Substitutions in a minibinder against a Rhizobium DUF982 domain-containing protein

The target is a DUF982 domain-containing protein from Rhizobium.

Target sequence: MKWHRSGEFSPLMLVVNGPEKYKLVATLWEAANMLTACWPIDDGEEYLTAIRACRDALHGDVSAEDAREALIRAADEAGIPVITVVH

Starting binder sequence: SMLREIFRYRFEVMGDYVLHNVRKAGEEEKASEYASAYIDYKIKEYEREGYSEEAIALIKKVAAEFLAEFKRANQ

Backbone model:
């Protein structure tokens, strides 16, 4: 049984190339989309860790927050600036 | 290899996405058909993204392995 009710986490803003330069990522599905369709590299160790964490979180095996942290590290590896939503 | 693992996890996420959507639509019996079509579409995109022939062959092998498992799990 999946434990995580919504797959939501504290939002991230990823600064990507192109005319729509900012992507808000706040759910596991949005993270999965970024990692599988929009990612600029496909051979990084942090990238692999993030895809695994995202898949595991979708299955309820790790928390959505774990996947969020992995995504931040993968973004750093790929040179994608991350803006966290804080007070 | 790292490439094999990356594409295995990519396809697993895609399969989860398909299952999520077919369950919402009440079309779960079509899950295998939709997963196969979606992954075939993605492989055509990868063929246009500059992967070597050897990489494409590996990606296709991983896709076939995943789809076989997906079909068994969702029959």
């Amino acid at each position: 049984m999946k434990w995580h009710r919504s797959g939501e986490f504290s939002p991230l803003m990823l600064v990507v190339n192109g005319p729509e330069k900012y992507k808000l990522v706040a759910t596991l599905w949005e993270a999965a989309n970024m990692l599988t369709a929009c990612w600029p590299i496909d051979d990084g160790e942090e990238y692999l860790t993030a895809i695994r964490a995202c898949r595991d979180a979708l299955h309820g095996d790790v928390s959505a927050e774990d996947a969020r942290e992995a995504l931040i590290r993968a973004a750093d590896e790929a040179g994608i600036p991350v803006i966290t939503v804080v007070h | 290899s790292m490439l094999r693992e990356i594409f295995r996890y990519r396809f697993e996420v895609m399969g989860d996405y398909v299952l999520h959507n077919v369950r919402k639509a009440g079309e779960e019996e079509k899950a295998s058909e939709y997963a196969s079509a979606y992954i075939d579409y993605k492989i055509k995109e990868y063929e246009r993204e500059g992967y070597s022939e050897e990489a494409i062959a590996l990606i296709k092998k991983v896709a076939a392995e995943f789809l076989a498992e997906f079909k068994r799990a969702n029959q």

All structures and binding outcomes described here are computer predictions rather than measurements.

In round 1, following Y51R, predicted binding to the target is greatly enhanced. The binder's loop residue Y51 hydrogen bonds to and packs against target D42, an acidic loop residue, whereas arginine forms a salt bridge with it. Binder R10 also gains a salt bridge to D42 and a hydrogen bond to the target's T36 backbone, and binder I6 now contacts D42. Positive charge around this aspartate probably accounts for the gain. The variant becomes the reference, the best design so far and the basis for further substitutions.

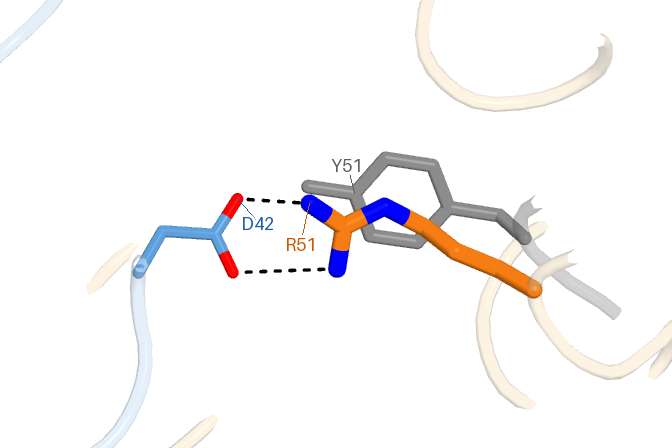
Y51R beside target D42, with the old side chain in gray, the new one in orange and target residues in blue. Here and below, any dashes link polar atoms that lie close in one sampled model; a bond that most other predictions lack is treated as absent in the text.

In round 2, modelled engagement of the target by the M2T+F7R+V13F+Y17L variant wanes sharply. In the reference, these first-helix residues contact the target at G44 (M2), D42 (F7), A32, I51 and R55 (V13), and W29 (Y17). The variant has no reliably placed complex, so its contacts cannot be read. Reshaping so much of the hydrophobic face may spoil the fit, but no single substitution can be blamed, and none is kept.

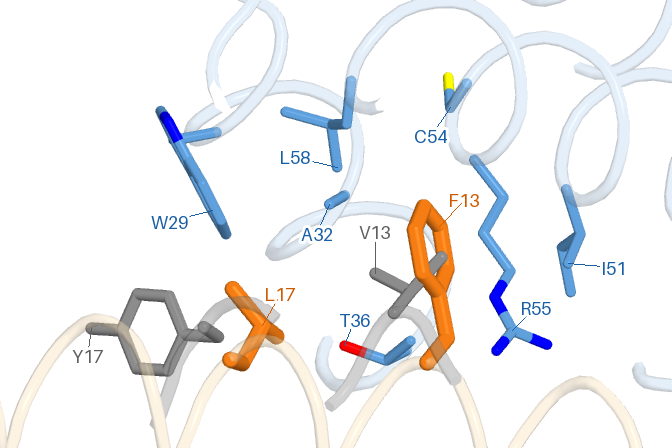
V13F and Y17L with target W29, A32, T36, I51 and R55.

In round 3, the binder bearing E5R+K42F is predicted to underperform the reference by a wide margin. Binder position 5, in the first helix, still packs against target L48 but now brings a positive charge near target R52. Binder K42, in the second helix, grazes target T36 and A37, while phenylalanine makes no lasting contact. The salt bridge from binder R10 to target D42 also disappears. Repulsion and the lost charge pair may both contribute, and the variant is dropped.

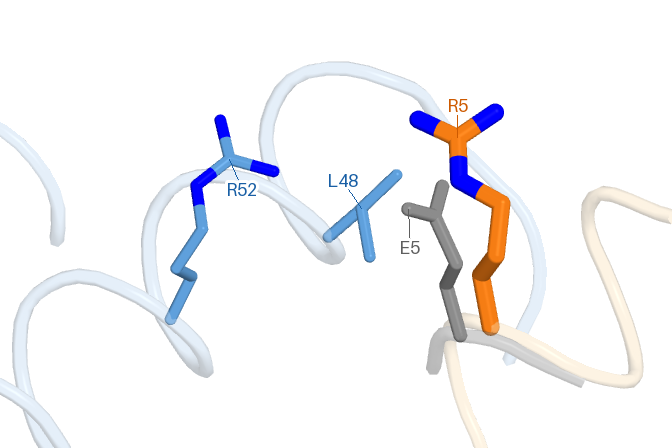
E5R with target L48 and R52.

In round 4, following E5R+E12Q, predicted binding is reduced. Binder R5 again lies close to target R52. Further along the first helix, glutamine at position 12 keeps the packing against target R55 but replaces the salt bridge with a hydrogen bond. Both substitutions remove negative charge facing the target's arginines, a plausible cost, and the reference stands.

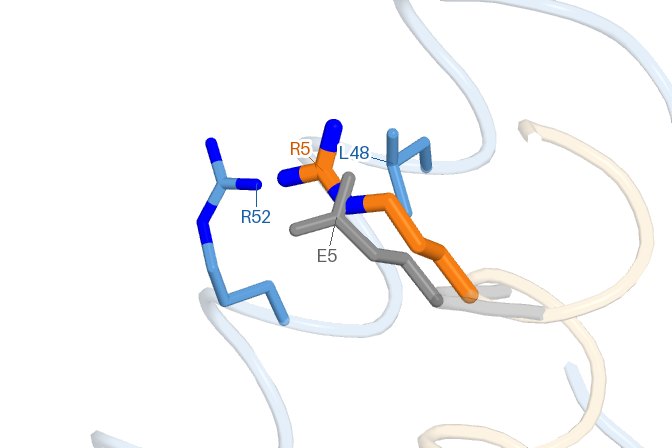
E5R next to target L48 and R52.

In round 5, computed engagement by the E5R variant weakens. Either side chain packs against target L48, as the aliphatic portions of both glutamate and arginine allow. The likely liability is therefore the new positive charge beside target R52. The substitution is not retained.

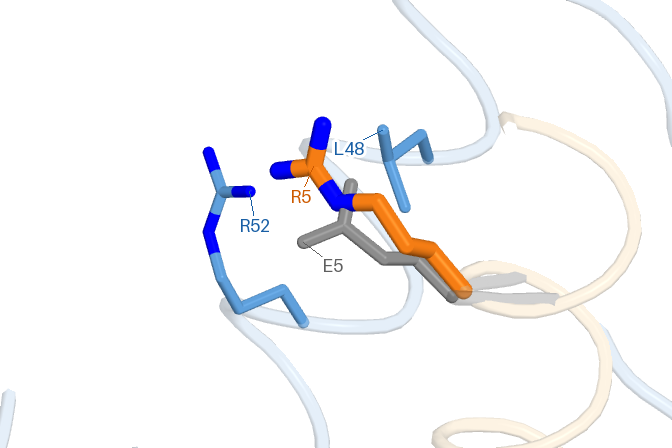
E5R and the target residues L48 and R52.

In round 6, the binder bearing K42F underperforms the reference in the prediction. The light contact with target T36 and A37 is lost, and although binder Y46 gains a hydrogen bond to target D42, binder R10 loses its salt bridge there. Since K42 itself scarcely meets the target, the cost may be indirect. Lysine stays.

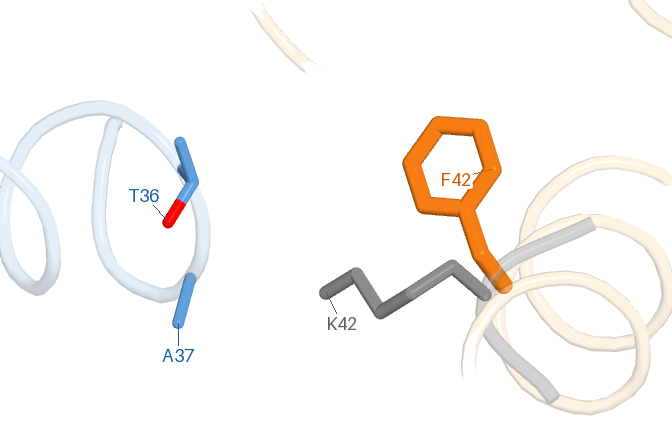
K42F with target T36 and A37.

In round 7, following Y17F+H20Y, predicted binding is essentially unaltered. Both first-helix positions pack against target W29 before and after. The tryptophan appears to accept either pair of aromatic rings, with no evident need for the hydroxyl of Y17. The reference is kept.

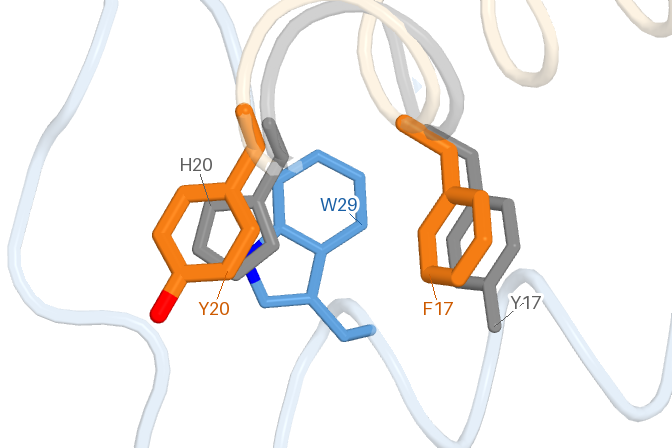
Y17F and H20Y with target W29.

In round 8, modelled engagement by the Y9F+R10K variant falls steeply. The binder shifts on the target: Y9, in the first helix, lies against target L48, I51, R52 and R55, whereas F9 leaves L48 and R52 and reaches A32, T36, C54 and L58. K10 keeps the hydrogen bond to the target's T36 backbone but lacks the salt bridge to D42. Binder E5 gains a salt bridge to target R52, but binder R8 approaches the like-charged R55, and binder I6 and V13 lose some of their packing. The shifted arrangement appears to fit less well, and the pair is discarded.

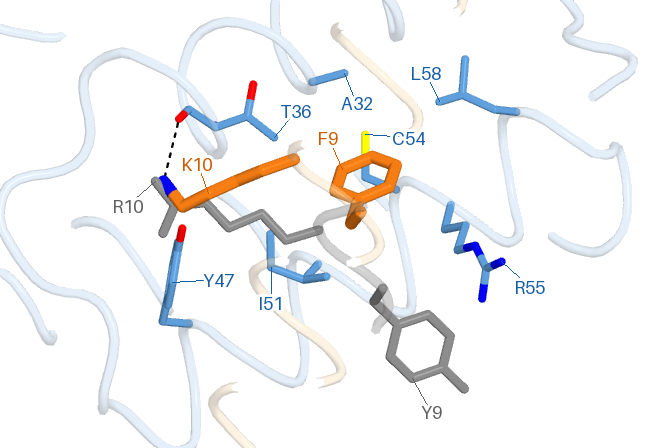
Y9F and R10K with target A32, T36, I51, C54, R55 and L58.

In round 9, the binder bearing R10K+I43V is predicted to outperform the reference. Here K10 retains the salt bridge to target D42 and packs against target Y47 and I51, giving up the contacts of R10 with T36. Binder position 43, in the second helix, has no stable target contact as either residue. The gain cannot be assigned to one substitution, but lysine is evidently tolerated at position 10, which casts suspicion on Y9F in round 8. This variant becomes the reference.

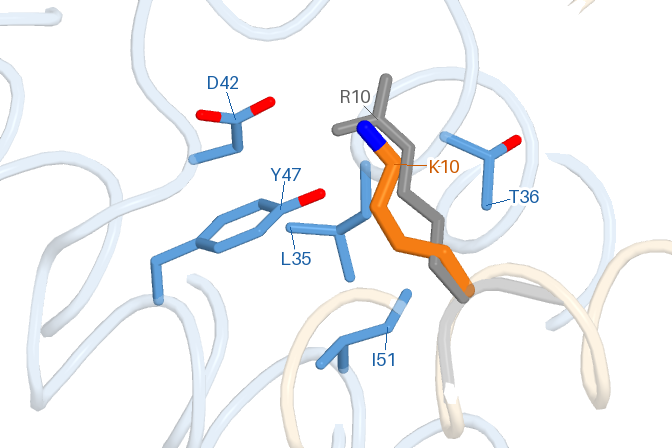
R10K with target T36, D42, Y47 and I51.

In round 10, following K42F on the new reference, predicted binding is reduced. F42 only brushes target T36. Binder K10 trades its salt bridge with target D42 for a hydrogen bond to Y47, binder I6 and V13 lose packing on target D42 and I51, respectively, and binder R8 nears target R55. As in round 6, the loss accompanies disruption around D42, and the substitution is rejected.

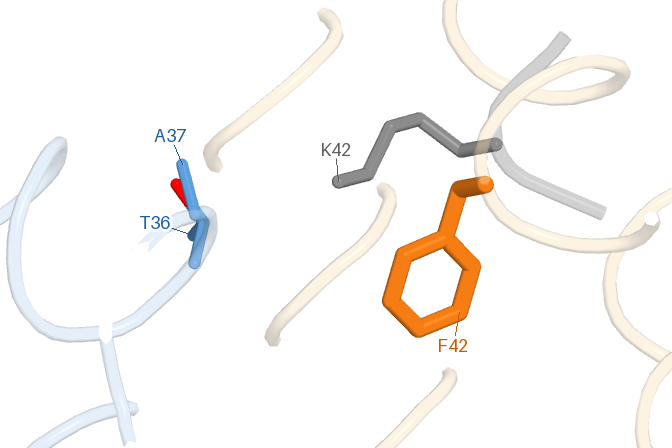
K42F beside target T36 and A37.

In round 11, computed engagement by the E12Q variant persists about unchanged. Glutamine packs against target R55 and hydrogen bonds to it in place of the glutamate's salt bridge. A neutral polar partner thus seems sufficient for this arginine. The reference keeps E12.

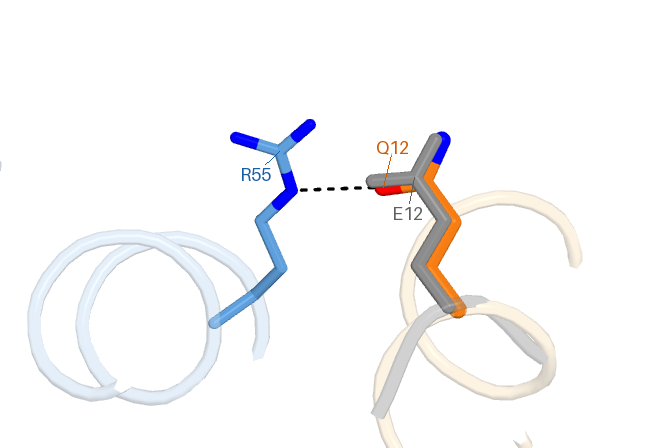
E12Q with target R55.

In round 12, the binder bearing D16Q is expected to underperform the reference. Binder D16, in the first helix, packs against target W29 and hydrogen bonds to target H59. Glutamine touches both but makes no such bond, so it may give up a polar interaction without adding enough nonpolar surface to compensate. It is not carried forward.

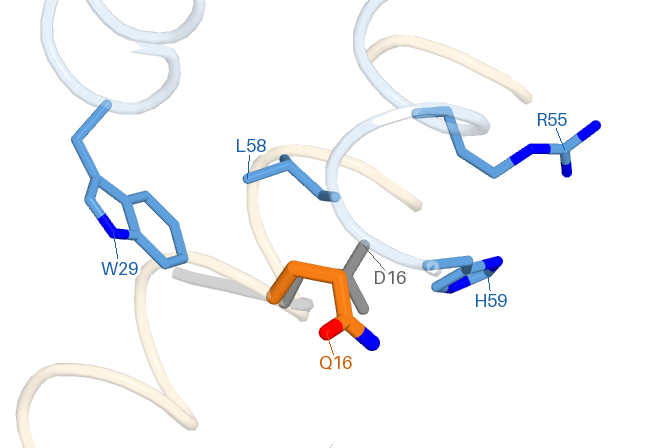
D16Q with target W29, R55, L58 and H59.

In round 13, following E5R+N21Q, predicted binding declines. Binder R5 once more sits near target R52, while position 21 of the first helix makes no persistent target contact in either form. Binder M2 gains contact with target D43, but K10 loses its salt bridge to target D42 and V13 its packing on target I51. The result agrees with the cost of E5R alone, and both substitutions are dropped.

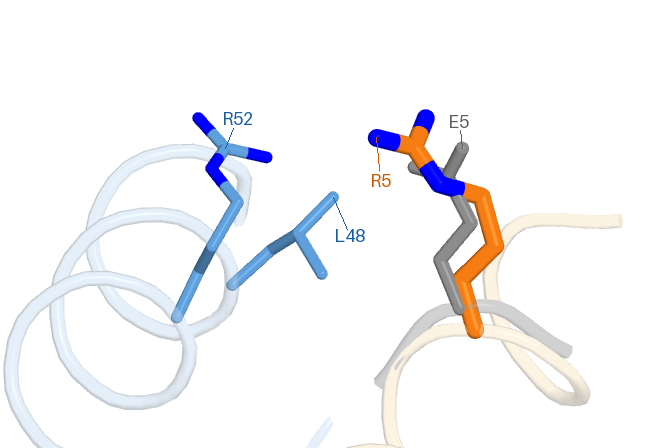
E5R near target L48 and R52.

In round 14, modelled engagement by the E5L+V13L variant wanes. Binder L5 packs against target L48 as glutamate does. L13 keeps the valine's contacts with target A32, T36, I51 and R55 and adds C54, while binder K10 again exchanges the D42 salt bridge for a hydrogen bond to target Y47. Extra bulk at position 13 or lost charge at position 5 could be responsible. The reference is unchanged.

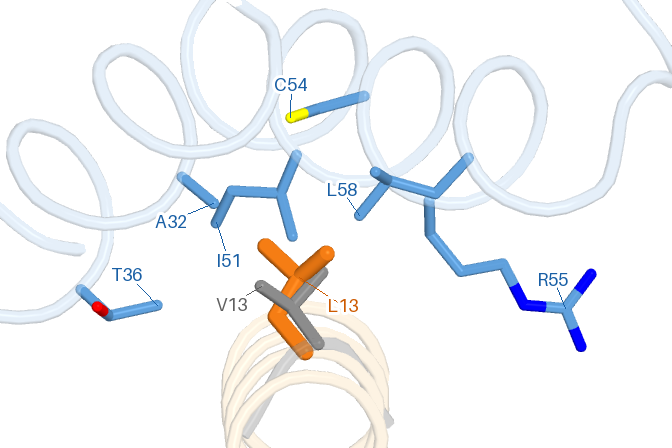
V13L with target A32, T36, I51, C54 and R55.

In round 15, the binder bearing E5R+D16L+A35V+Y38R outperforms the reference in the prediction. Binder L16 gives up the contact with target W29 and the hydrogen bond to H59, packing instead against L58 and H59, and binder Y17 gains contact with target N33. In the binder's second helix, position 35 stays clear of the target, and R38 grazes target A37 where tyrosine has no stable contact. R5 still lies near target R52, so the gain probably comes despite it. Hydrophobic pairing of L16 with L58 is a plausible source, though it is not tested alone. All four substitutions enter the reference.

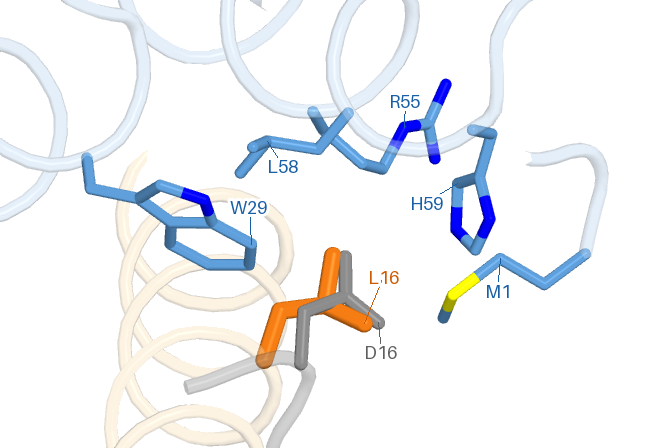
D16L with target W29, R55, L58 and H59.

In round 16, following E12Q+K42F, predicted binding is reduced. Binder Q12 hydrogen bonds to target R55 in place of the salt bridge, F42 loses the lysine's slight contact with target A37, and binder I6 no longer packs against target D42. The earlier single substitutions make K42F the likelier cause. Neither is kept.

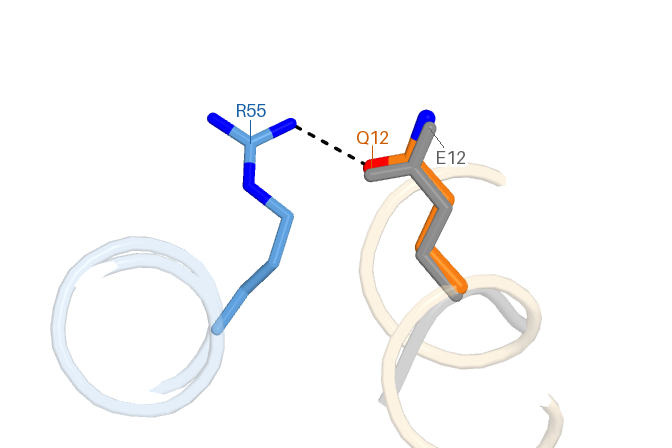
E12Q beside target R55.

In round 17, computed engagement by the E12Q+F66V variant intensifies. Q12 makes the same exchange at target R55, and binder position 66, in the third helix, has no lasting target contact before or after. Binder Y17 adds packing on target A32, and binder K42 gains a hydrogen bond to the target's A37 backbone. Because E12Q alone is neutral on an earlier reference, F66V may help by adjusting how the binder's helices sit together, but this remains an inference. The variant becomes the reference.

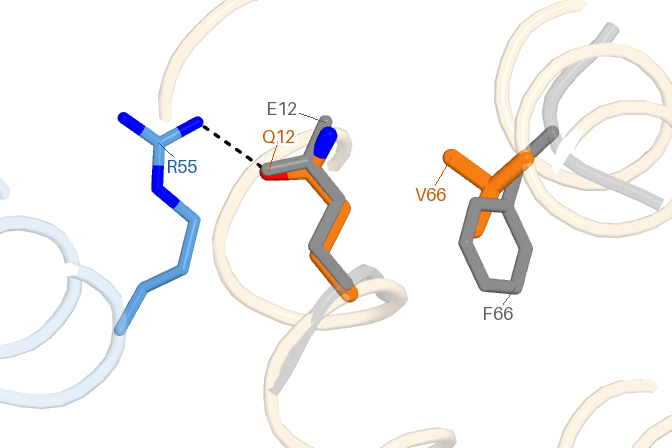
E12Q and F66V, shown with target R55.

In round 18, the binder bearing Y9L+R51Y is predicted to underperform the reference. Binder L9 contacts the same target residues as tyrosine: L48, I51, R52 and R55. Binder Y51 returns to hydrogen bonding and packing at target D42 in place of the salt bridge, and binder Y17 loses target A32. Reversing round 1 probably accounts for some of the loss, leaving the effect of Y9L unresolved. The pair is rejected.

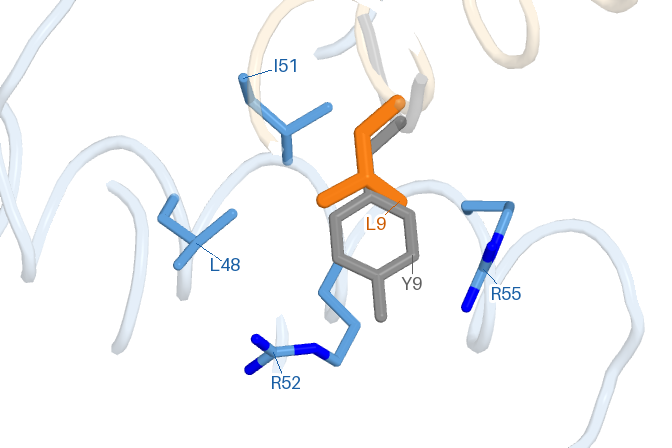
Y9L with target L48, I51, R52 and R55.

In round 19, following K42F, predicted binding is about the same. Phenylalanine loses the lysine's hydrogen bond to the target's A37 backbone and makes no stable contact of its own, so that bond appears to contribute little. The contacts around target D42 are undisturbed this time, which supports an indirect cause for the earlier losses. The reference keeps K42.

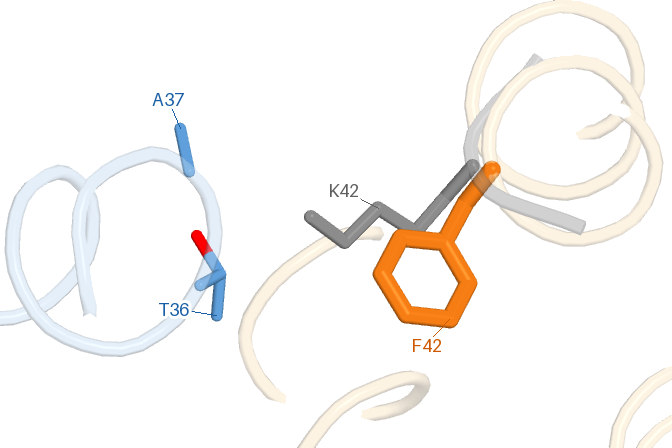
K42F near target T36 and A37.

The best design overall is that of round 17, which carries E5R+R10K+E12Q+D16L+A35V+Y38R+I43V+Y51R+F66V. It has a confidently modelled interface and is predicted to bind far better than the starting binder.

Final binder sequence: SMLRRIFRYKFQVMGLYVLHNVRKAGEEEKASEYVSARIDYKVKEYEREGRSEEAIALIKKVAAEVLAEFKRANQ

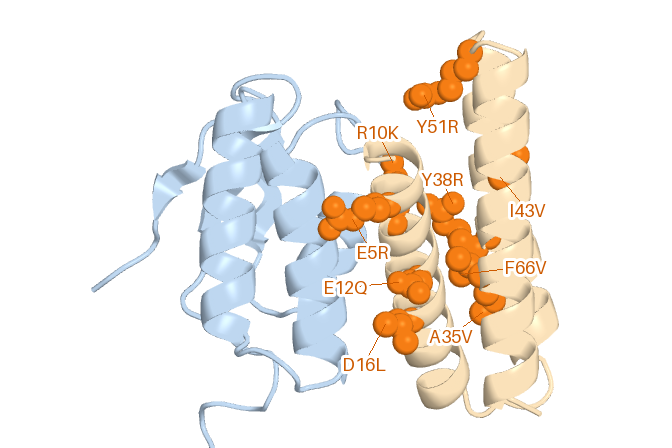
The final complex, with the target in pale blue, the binder in pale orange and side chains that differ from the start as orange spheres.

For this target, the predictions most clearly favor a positive partner for target D42, supplied by arginine at binder position 51. Binder position 10 accepts arginine or lysine. Loss of its own salt bridge to D42 accompanies several weaker variants, yet in the final design K10 only packs against target T36, so that bridge is not indispensable.

The binder's first helix carries most of the remaining interface, where the predictions favor hydrophobic and aromatic side chains. M2, I6 and F7 cover the target's D42 to L48 stretch, Y9 lies across target L48, I51, R52 and R55, and the compact V13 sits among A32, T36, I51 and R55. Aromatic rings at binder positions 17 and 20 suit target W29. Position 12 can meet target R55 with glutamate or glutamine, and at position 16 glutamine fares worse than aspartate, while leucine against target L58 belongs to an improved combination.

The predictions disfavor arginine at binder position 5 when it is introduced alone beside target R52, even though the final design carries it. Phenylalanine at binder position 42 is at best neutral. Replacing Y9 or enlarging V13 also warrants caution, since every such variant is predicted to bind less well, although always in combination with other substitutions.